# Side-chain changes in a minibinder against a DUF3313 protein

The starting design is a helical minibinder of 72 residues that sits with its second helix against a DUF3313 domain-containing protein from Pseudomonadota. Every structure and binding outcome described here is a computed prediction, and none has been measured.

Target sequence: MNAPASGHTWAVASLGACATALLCAACSGPTTSPASGSLAAGQPPAAGPGATTGAAPAAALSGRTGQLVNPEASTMVFLYYDLAGIQPPIETWVEDDSRVKYAAPIDRAAKRAAVRSELEAGIPAVRGVGRLQLTMNANLSDYDPSYGEFTVGAFAPSSVFTFDALGQKVSLQFDNARSAQTWKVPAPEAQAIRDRIGYARNVQADATLQITGVRPGPGGGTITANVLEYELRNAQDSHVIGRVRVAP

Starting binder: NVPYKVAKLAYDLPSMTVGQFESKAFSLIQYMKYNGHSDKEIKEALEELLKRMGGENKAFDDAVKSLIAEFS

Predicted starting complex, target first:
Amino acid sequence: MNAPASGHTWAVASLGACATALLCAACSGPTTSPASGSLAAGQPPAAGPGATTGAAPAAALSGRTGQLVNPEASTMVFLYYDLAGIQPPIETWVEDDSRVKYAAPIDRAAKRAAVRSELEAGIPAVRGVGRLQLTMNANLSDYDPSYGEFTVGAFAPSSVFTFDALGQKVSLQFDNARSAQTWKVPAPEAQAIRDRIGYARNVQADATLQITGVRPGPGGGTITANVLEYELRNAQDSHVIGRVRVAP
Amino acid sequence: NVPYKVAKLAYDLPSMTVGQFESKAFSLIQYMKYNGHSDKEIKEALEELLKRMGGENKAFDDAVKSLIAEFS
């Protein structure tokens, strides 16, 4: 008997974006979209898919009480559209889905309906979401005895997590990365941690994030968040190493 | 080009969340189905992925094991 771990099933990834995501994953070698989110800073787009003035208003974010746990890439794309206040182009994504695009003409209407139903479920799935729980790899530095700290590499200021689905690239960045990457630990405890995990520098981080904003860009955009807290685990056996509450 | 995709996914794992990784693993499965690979061949590719991951991250290993179980 096989139970899905953490509620993740590969059936969730079948939101109809996988054929498009597969093509993007295989061919999306360009990593150059660093300035794309900043192009909207001075002027809201007048044309296009119902774009807003950029980052979501503080009031809209304050009303968001929902949470996603390790969302797949297509869910993050839907979240981006919801945060940005843009209607997702469902019909475009239906026509681009491989199940529709490669269907025999006699089957195409039925395939469209099936794909549309799957994609439309993505809209309510992200409504009101303001928090994320993510599991990721992290690099734990050597202990710095002068400052009494480790540095957690997953939360470096340069860290970006890019979700590629539905022909879109949605990046996640941390507003409080400098605070989040620093883990203060007394020296005796730091020694015990090193003794427990040996030579390994990779650890697992289970982080809770509060979404702070969104920036539109070509072919997707950026979601920004604060790291509220995270739990560090030995990557090989999931033994808890420590818990970090990130200062406001 | 399956062996390359398997190797690349294992190599890129440290730069991903579990959700990103699962989406890419599903994309590999769909790529293989589109190219006419059998369920047995897909299972073998996922087993090779797990082997290349080296047991270094339990949460990611468990995600792949769950996918493998769906092809038995």

The binder's T17, V18 and Q20 lie against target strands, around L134 to M136 and F161 to F163. Farther along helix 2, S23, F26 and Y34 meet the target's A73, W10 and Y102, respectively. Binder L13 and N57 hydrogen-bond to target N137, while the backbones of binder E56 and K58 bond to target N202 and A235.

## E22->M

Binder E22, in helix 2, has no lasting contact with the target. Should E22->M be classed as enhancing, reducing or neutral for predicted affinity?

It is predicted to enhance affinity, and the change is kept. Methionine finds no steady partner either, but the binder shifts, bringing V18 against target N70 and F26 against target L15 and E72. Removing a negative charge near E72 may ease that approach.

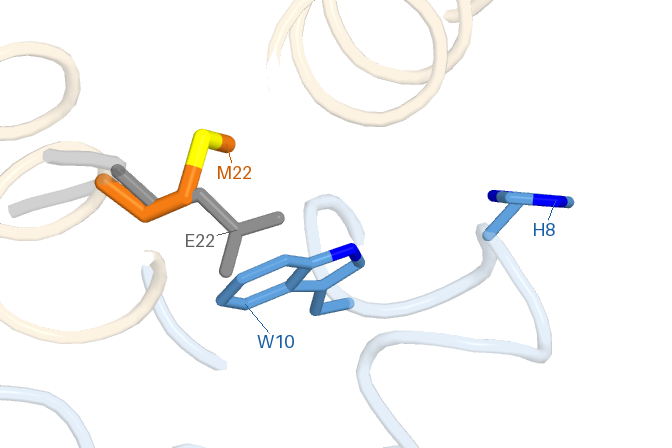
E22->M near target H8 and W10, with the old side chain gray, the new one orange and target residues blue. In every panel, a dashed line is a polar contact in that particular model; some don't hold up in repeat predictions, and the text doesn't count them.

## G19->R

Binder G19, in helix 2, grazes the target from N70 to A73. Would G19->R bind any differently from the best design so far?

Yes, it is predicted to bind far more weakly. No reliable pose emerges, probably because arginine cannot fit where glycine lets the helix approach so closely.

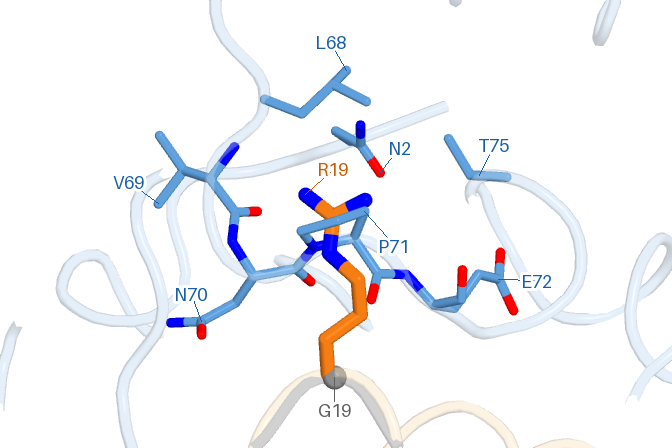
G19->R with target residues including N70, P71 and E72.

## S23->Y

Binder S23, one helical turn along, rests on target A73 and hydrogen-bonds to its backbone. Suppose a colleague expects S23->Y to bind more poorly than the best design so far. Does the prediction agree?

It does, and the predicted loss is large. The variant has no dependable placement, which suggests that the ring is too bulky to put its hydroxyl where serine's was.

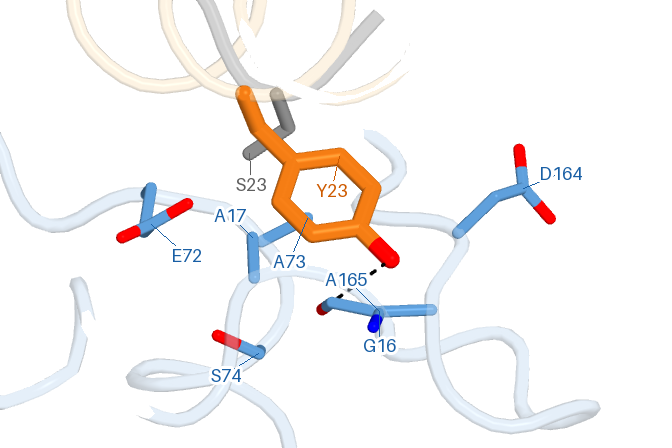
S23->Y with target E72, A73, S74, D164 and A165.

## S23->W

Binder S23 therefore stays, bonded to target A73. What is your best estimate: does S23->W strengthen, weaken or preserve binding?

It weakens binding greatly, by the computed estimate, and again the pose is uncertain. Tryptophan probably crowds the site while giving up serine's short hydrogen bond.

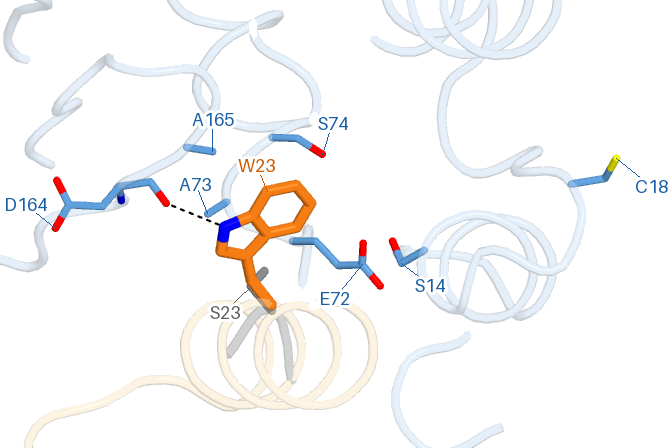
S23->W with target E72, A73, S74, D164 and A165.

## S27->L

Binder S27 lies farther along helix 2, without a steady target partner. Is S27->L affinity-enhancing, affinity-reducing or affinity-neutral?

It is predicted to be about neutral, so serine stays. The pose shifts, but leucine makes no lasting contact, and its added hydrophobic surface apparently goes unused.

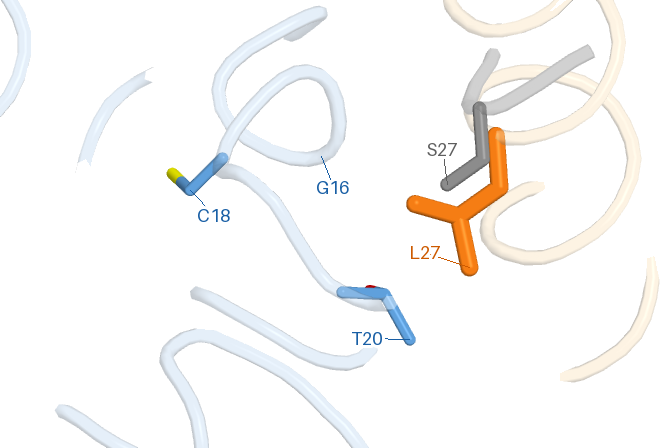
S27->L with target G16, C18 and T20.

## F26->K

Binder F26, in helix 2, now lies against target A11, L15 and E72. Would F26->K make any difference to binding?

Yes, predicted binding is far stronger, and this becomes the best design so far. Lysine lies along target E72 and forms a salt bridge with it, and in the shifted pose binder M22 also reaches E72. Pairing with that carboxylate seems to be worth more than the ring's hydrophobic contacts.

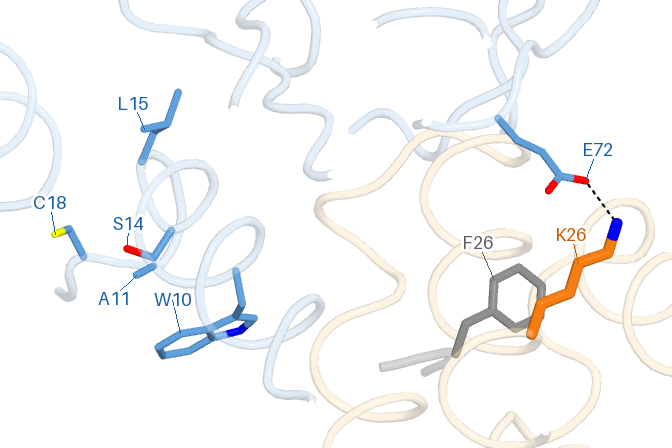
F26->K with target residues including A11, L15 and E72.

## K24->L

Binder K24, also in helix 2, makes no persistent target contact. Is a colleague justified in thinking that K24->L binds more poorly?

No, predicted binding is comparable, and lysine is retained. The binder moves and leucine brushes target C18, probably too lightly to matter.

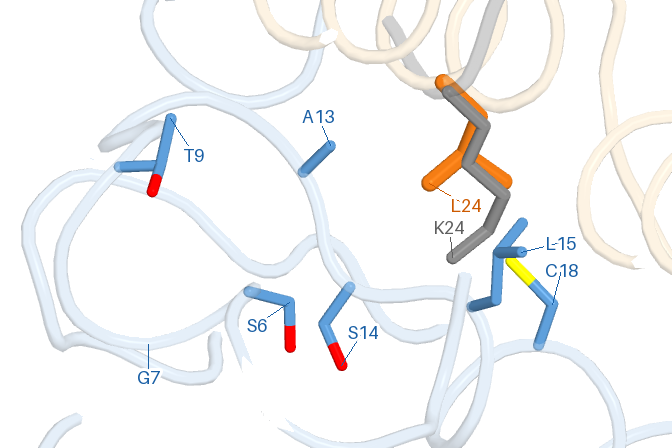
K24->L with target residues including S14, L15 and C18.

## G19->Y

Binder G19 still skims target N70, P71, E72 and A73. Would you estimate that G19->Y strengthens, weakens or preserves binding?

It weakens predicted binding sharply, leaving no trustworthy pose. An aromatic side chain fares like the charged arginine, so lack of room is the likely common cause.

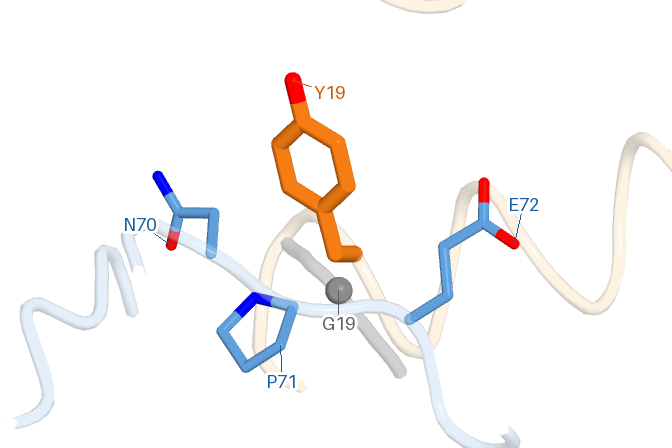
G19->Y with target N70, P71 and E72.

## M22->H

In the best design so far, binder M22 rests against target E72. Does M22->H count as enhancing, reducing or neutral for affinity?

It reduces predicted affinity, so methionine stays. Histidine does hydrogen-bond to E72, but that may not repay the cost of stripping water from polar groups. A flexible, nonpolar side chain seems to suit this position better than either histidine or the original glutamate.

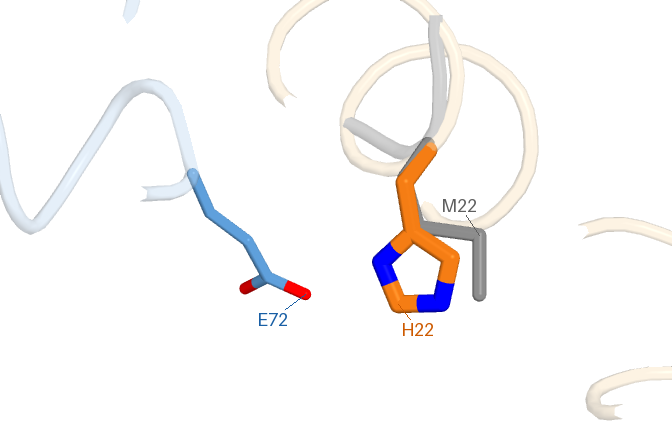
M22->H with target E72.

## S15->Y

Binder S15, in the loop before helix 2, makes glancing contact with target F161. Would S15->Y bind any differently?

No, predicted binding is essentially the same, and the change is dropped. Although the pose shifts, tyrosine also only grazes F161, so the two rings apparently form no useful stack.

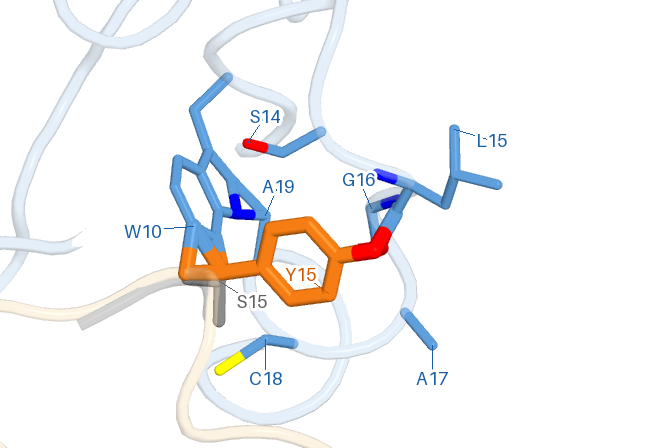
S15->Y with target W10 and S14 through A19.

## S23->L

Binder S23 retains its hydrogen bond to the backbone of target A73. A colleague suspects that S23->L binds more poorly than the best design so far. Would you agree?

The prediction sides with your colleague by a wide margin, and no convincing pose is found. Leucine, tyrosine and tryptophan are all larger than serine and lack its short hydroxyl arm, so these variants cannot separate crowding from loss of the bond.

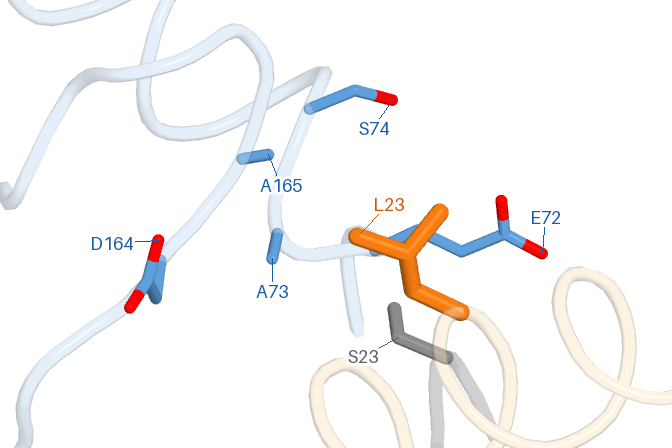
S23->L with target E72, A73, S74, D164 and A165.

## K8->Y

Binder K8 sits in helix 1 with no regular target partner. What would you expect of K8->Y: stronger, weaker or preserved binding?

Binding is roughly preserved in the prediction, and lysine stays. Tyrosine does not engage the target either, suggesting that this position lies outside the working interface.

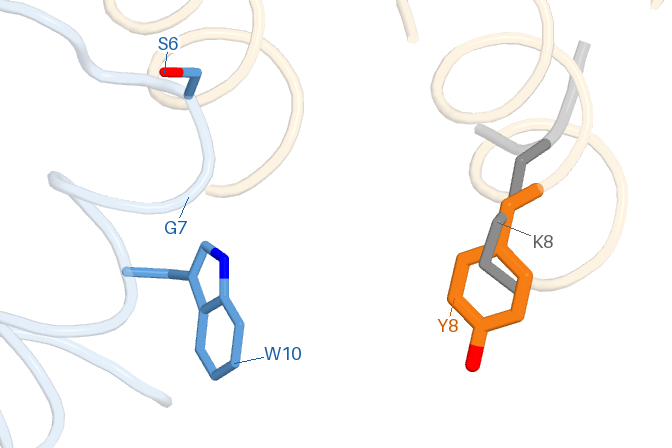
K8->Y with target S6, G7 and W10.

## V18->L

Binder V18, at the start of helix 2, nestles against target N70 and T135 and shares a backbone-to-backbone hydrogen bond with T135. How would you categorise V18->L: affinity-enhancing, affinity-reducing or affinity-neutral?

It enhances predicted affinity and is carried forward. Leucine keeps the same partners and the backbone bond, while the pose shifts and binder T17 loses contact with target M136. The longer side chain may fill the space better, though the contacts alone do not explain the gain.

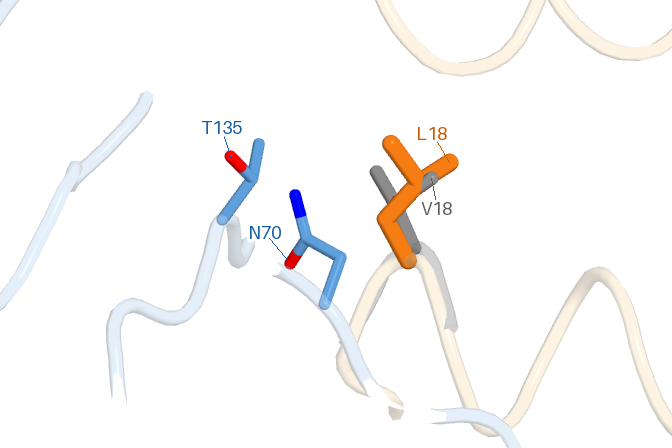
V18->L with target N70 and T135.

## S27->D

Binder S27 now lightly touches target A13, S14 and G16. Would S27->D alter binding relative to the best design so far?

No, the prediction is much the same, and serine remains. The binder shifts, leaving aspartate without a steady partner. Since leucine was also tolerated, this position probably contributes little.

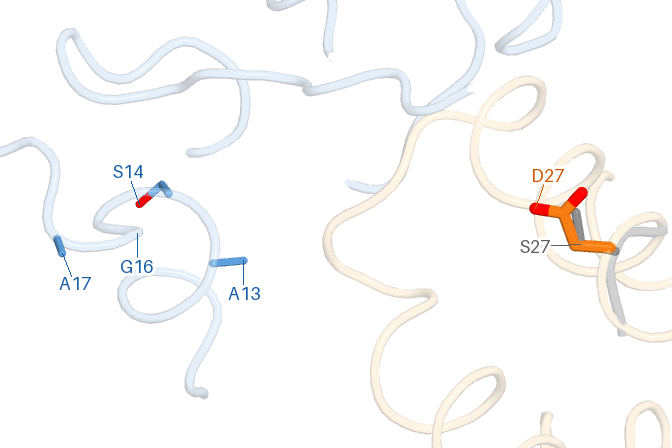
S27->D with target A13, S14, G16 and A17.

## Y34->D

Binder Y34, toward the end of helix 2, brushes target S14, S98 and R99. Is it true, as a colleague supposes, that Y34->D binds more poorly?

No, modelled binding is comparable, and tyrosine stays. Aspartate hydrogen-bonds to target S98, but the pose moves and binder F60 loses its contact with target M136. The gain and loss may cancel.

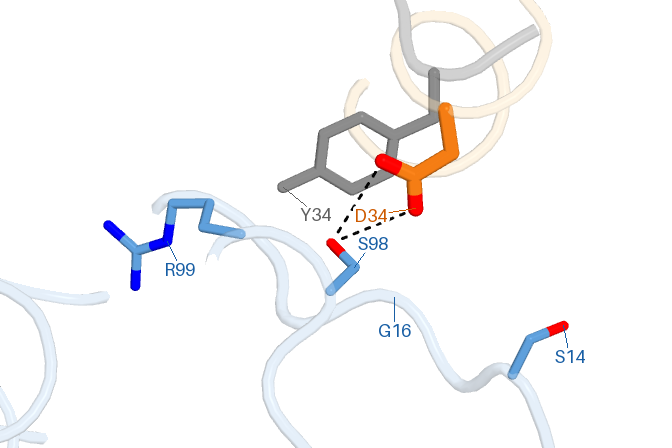
Y34->D with target S14, G16, S98 and R99.

## S15->G

The binder's loop residue S15 still only skims target F161. By your estimate, does S15->G strengthen, weaken or preserve binding?

It about preserves predicted binding and is not adopted. The pose shifts, and glycine keeps the same faint contact. With tyrosine also neutral, side-chain size seems unimportant here.

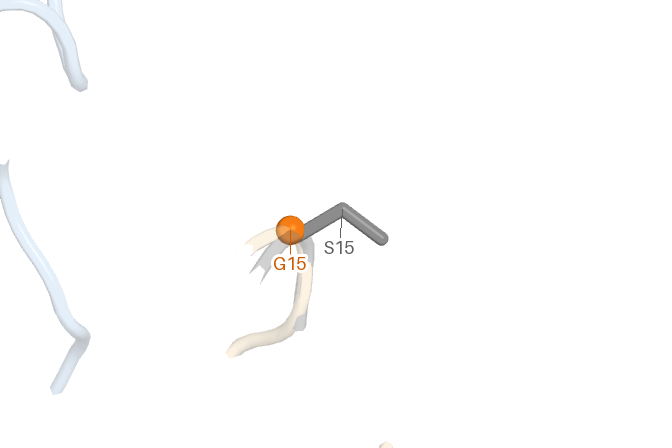
S15->G, with no target residue close enough to be drawn.

## K58->H

Binder K58, in helix 4, leans on target D237 and forms a backbone-to-backbone hydrogen bond with target A235. Is K58->H enhancing, reducing or neutral for affinity?

It is computed to be about neutral, so lysine remains. In a shifted pose, histidine leans on target Q236 instead and keeps the bond to A235. That bond needs no particular side chain, which may explain the tolerance.

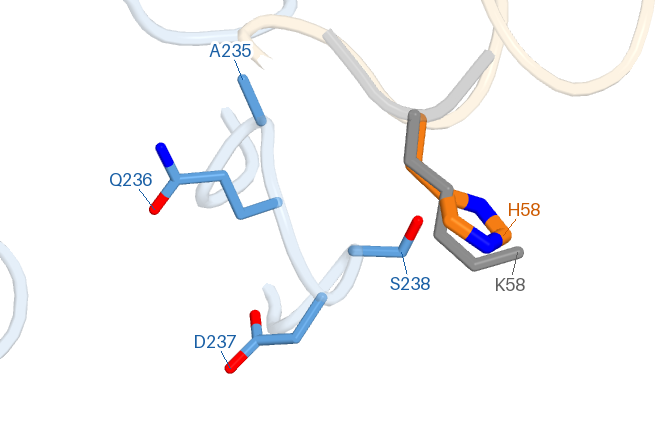
K58->H with target A235, Q236, D237 and S238.

## L18->T

Binder L18 fits against target N70 and T135, with its backbone bonded to T135. Would L18->T bind any differently from the best design so far?

Yes, it is predicted to bind more weakly, so leucine stays. Threonine keeps the T135 contacts but trades packing against N70 for a hydrogen bond. As the pose shifts, binder N57 gains a hydrogen bond to target N202 and loses contact with target A235. Since leucine also outranks valine, a larger nonpolar side chain probably suits this site better than a short, beta-branched one.

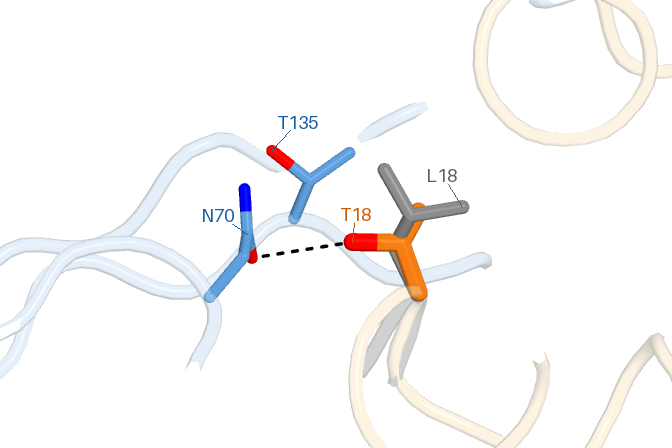
L18->T with target N70 and T135.

## E22->M + F26->K + V18->L

The best design overall carries E22->M + F26->K + V18->L. It is predicted to bind far better than the starting design, and its interface is modelled with confidence.

Final binder: NVPYKVAKLAYDLPSMTLGQFMSKAKSLIQYMKYNGHSDKEIKEALEELLKRMGGENKAFDDAVKSLIAEFS

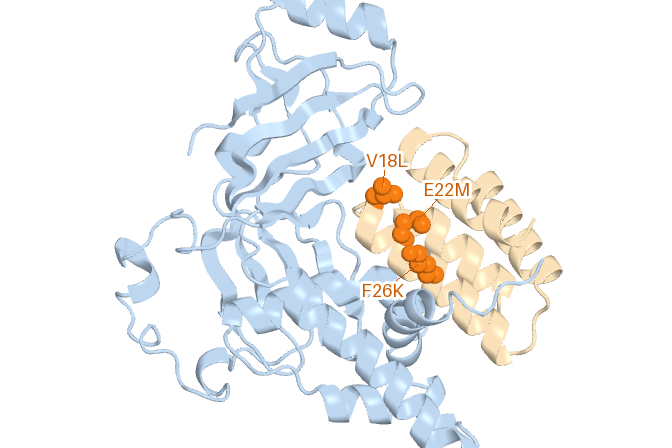
The whole final complex, with the target pale blue, the binder pale orange and the side chains that differ from the start as orange spheres.

## What this target wants from a binder

The predictions favor a helix that fits closely against target N70 to A73. Target E72 is best met by lysine at binder position 26, for a salt bridge, and by methionine at 22, for packing. At binder position 18, leucine is preferred against target N70 and T135. Binder position 19 does best as glycine, and 23 as a serine bonded to the backbone of target A73.

Around this core, binder T17 and Q20 cover target L134, F161 and F163, binder Q30 and F60 meet target S14 and M136, and binder E56 to K58 hydrogen-bond to target N202, N137 and A235. Of these binder positions only 58 is varied, so the preferences of the others remain open. The changes tried at 8, 15, 24, 27, 34 and 58 make little predicted difference.

Above all, the predictions favor avoiding bulk at binder positions 19 and 23. They also disfavor trading nonpolar packing at 18 or 22 for a polar side chain, even one that makes a new hydrogen bond.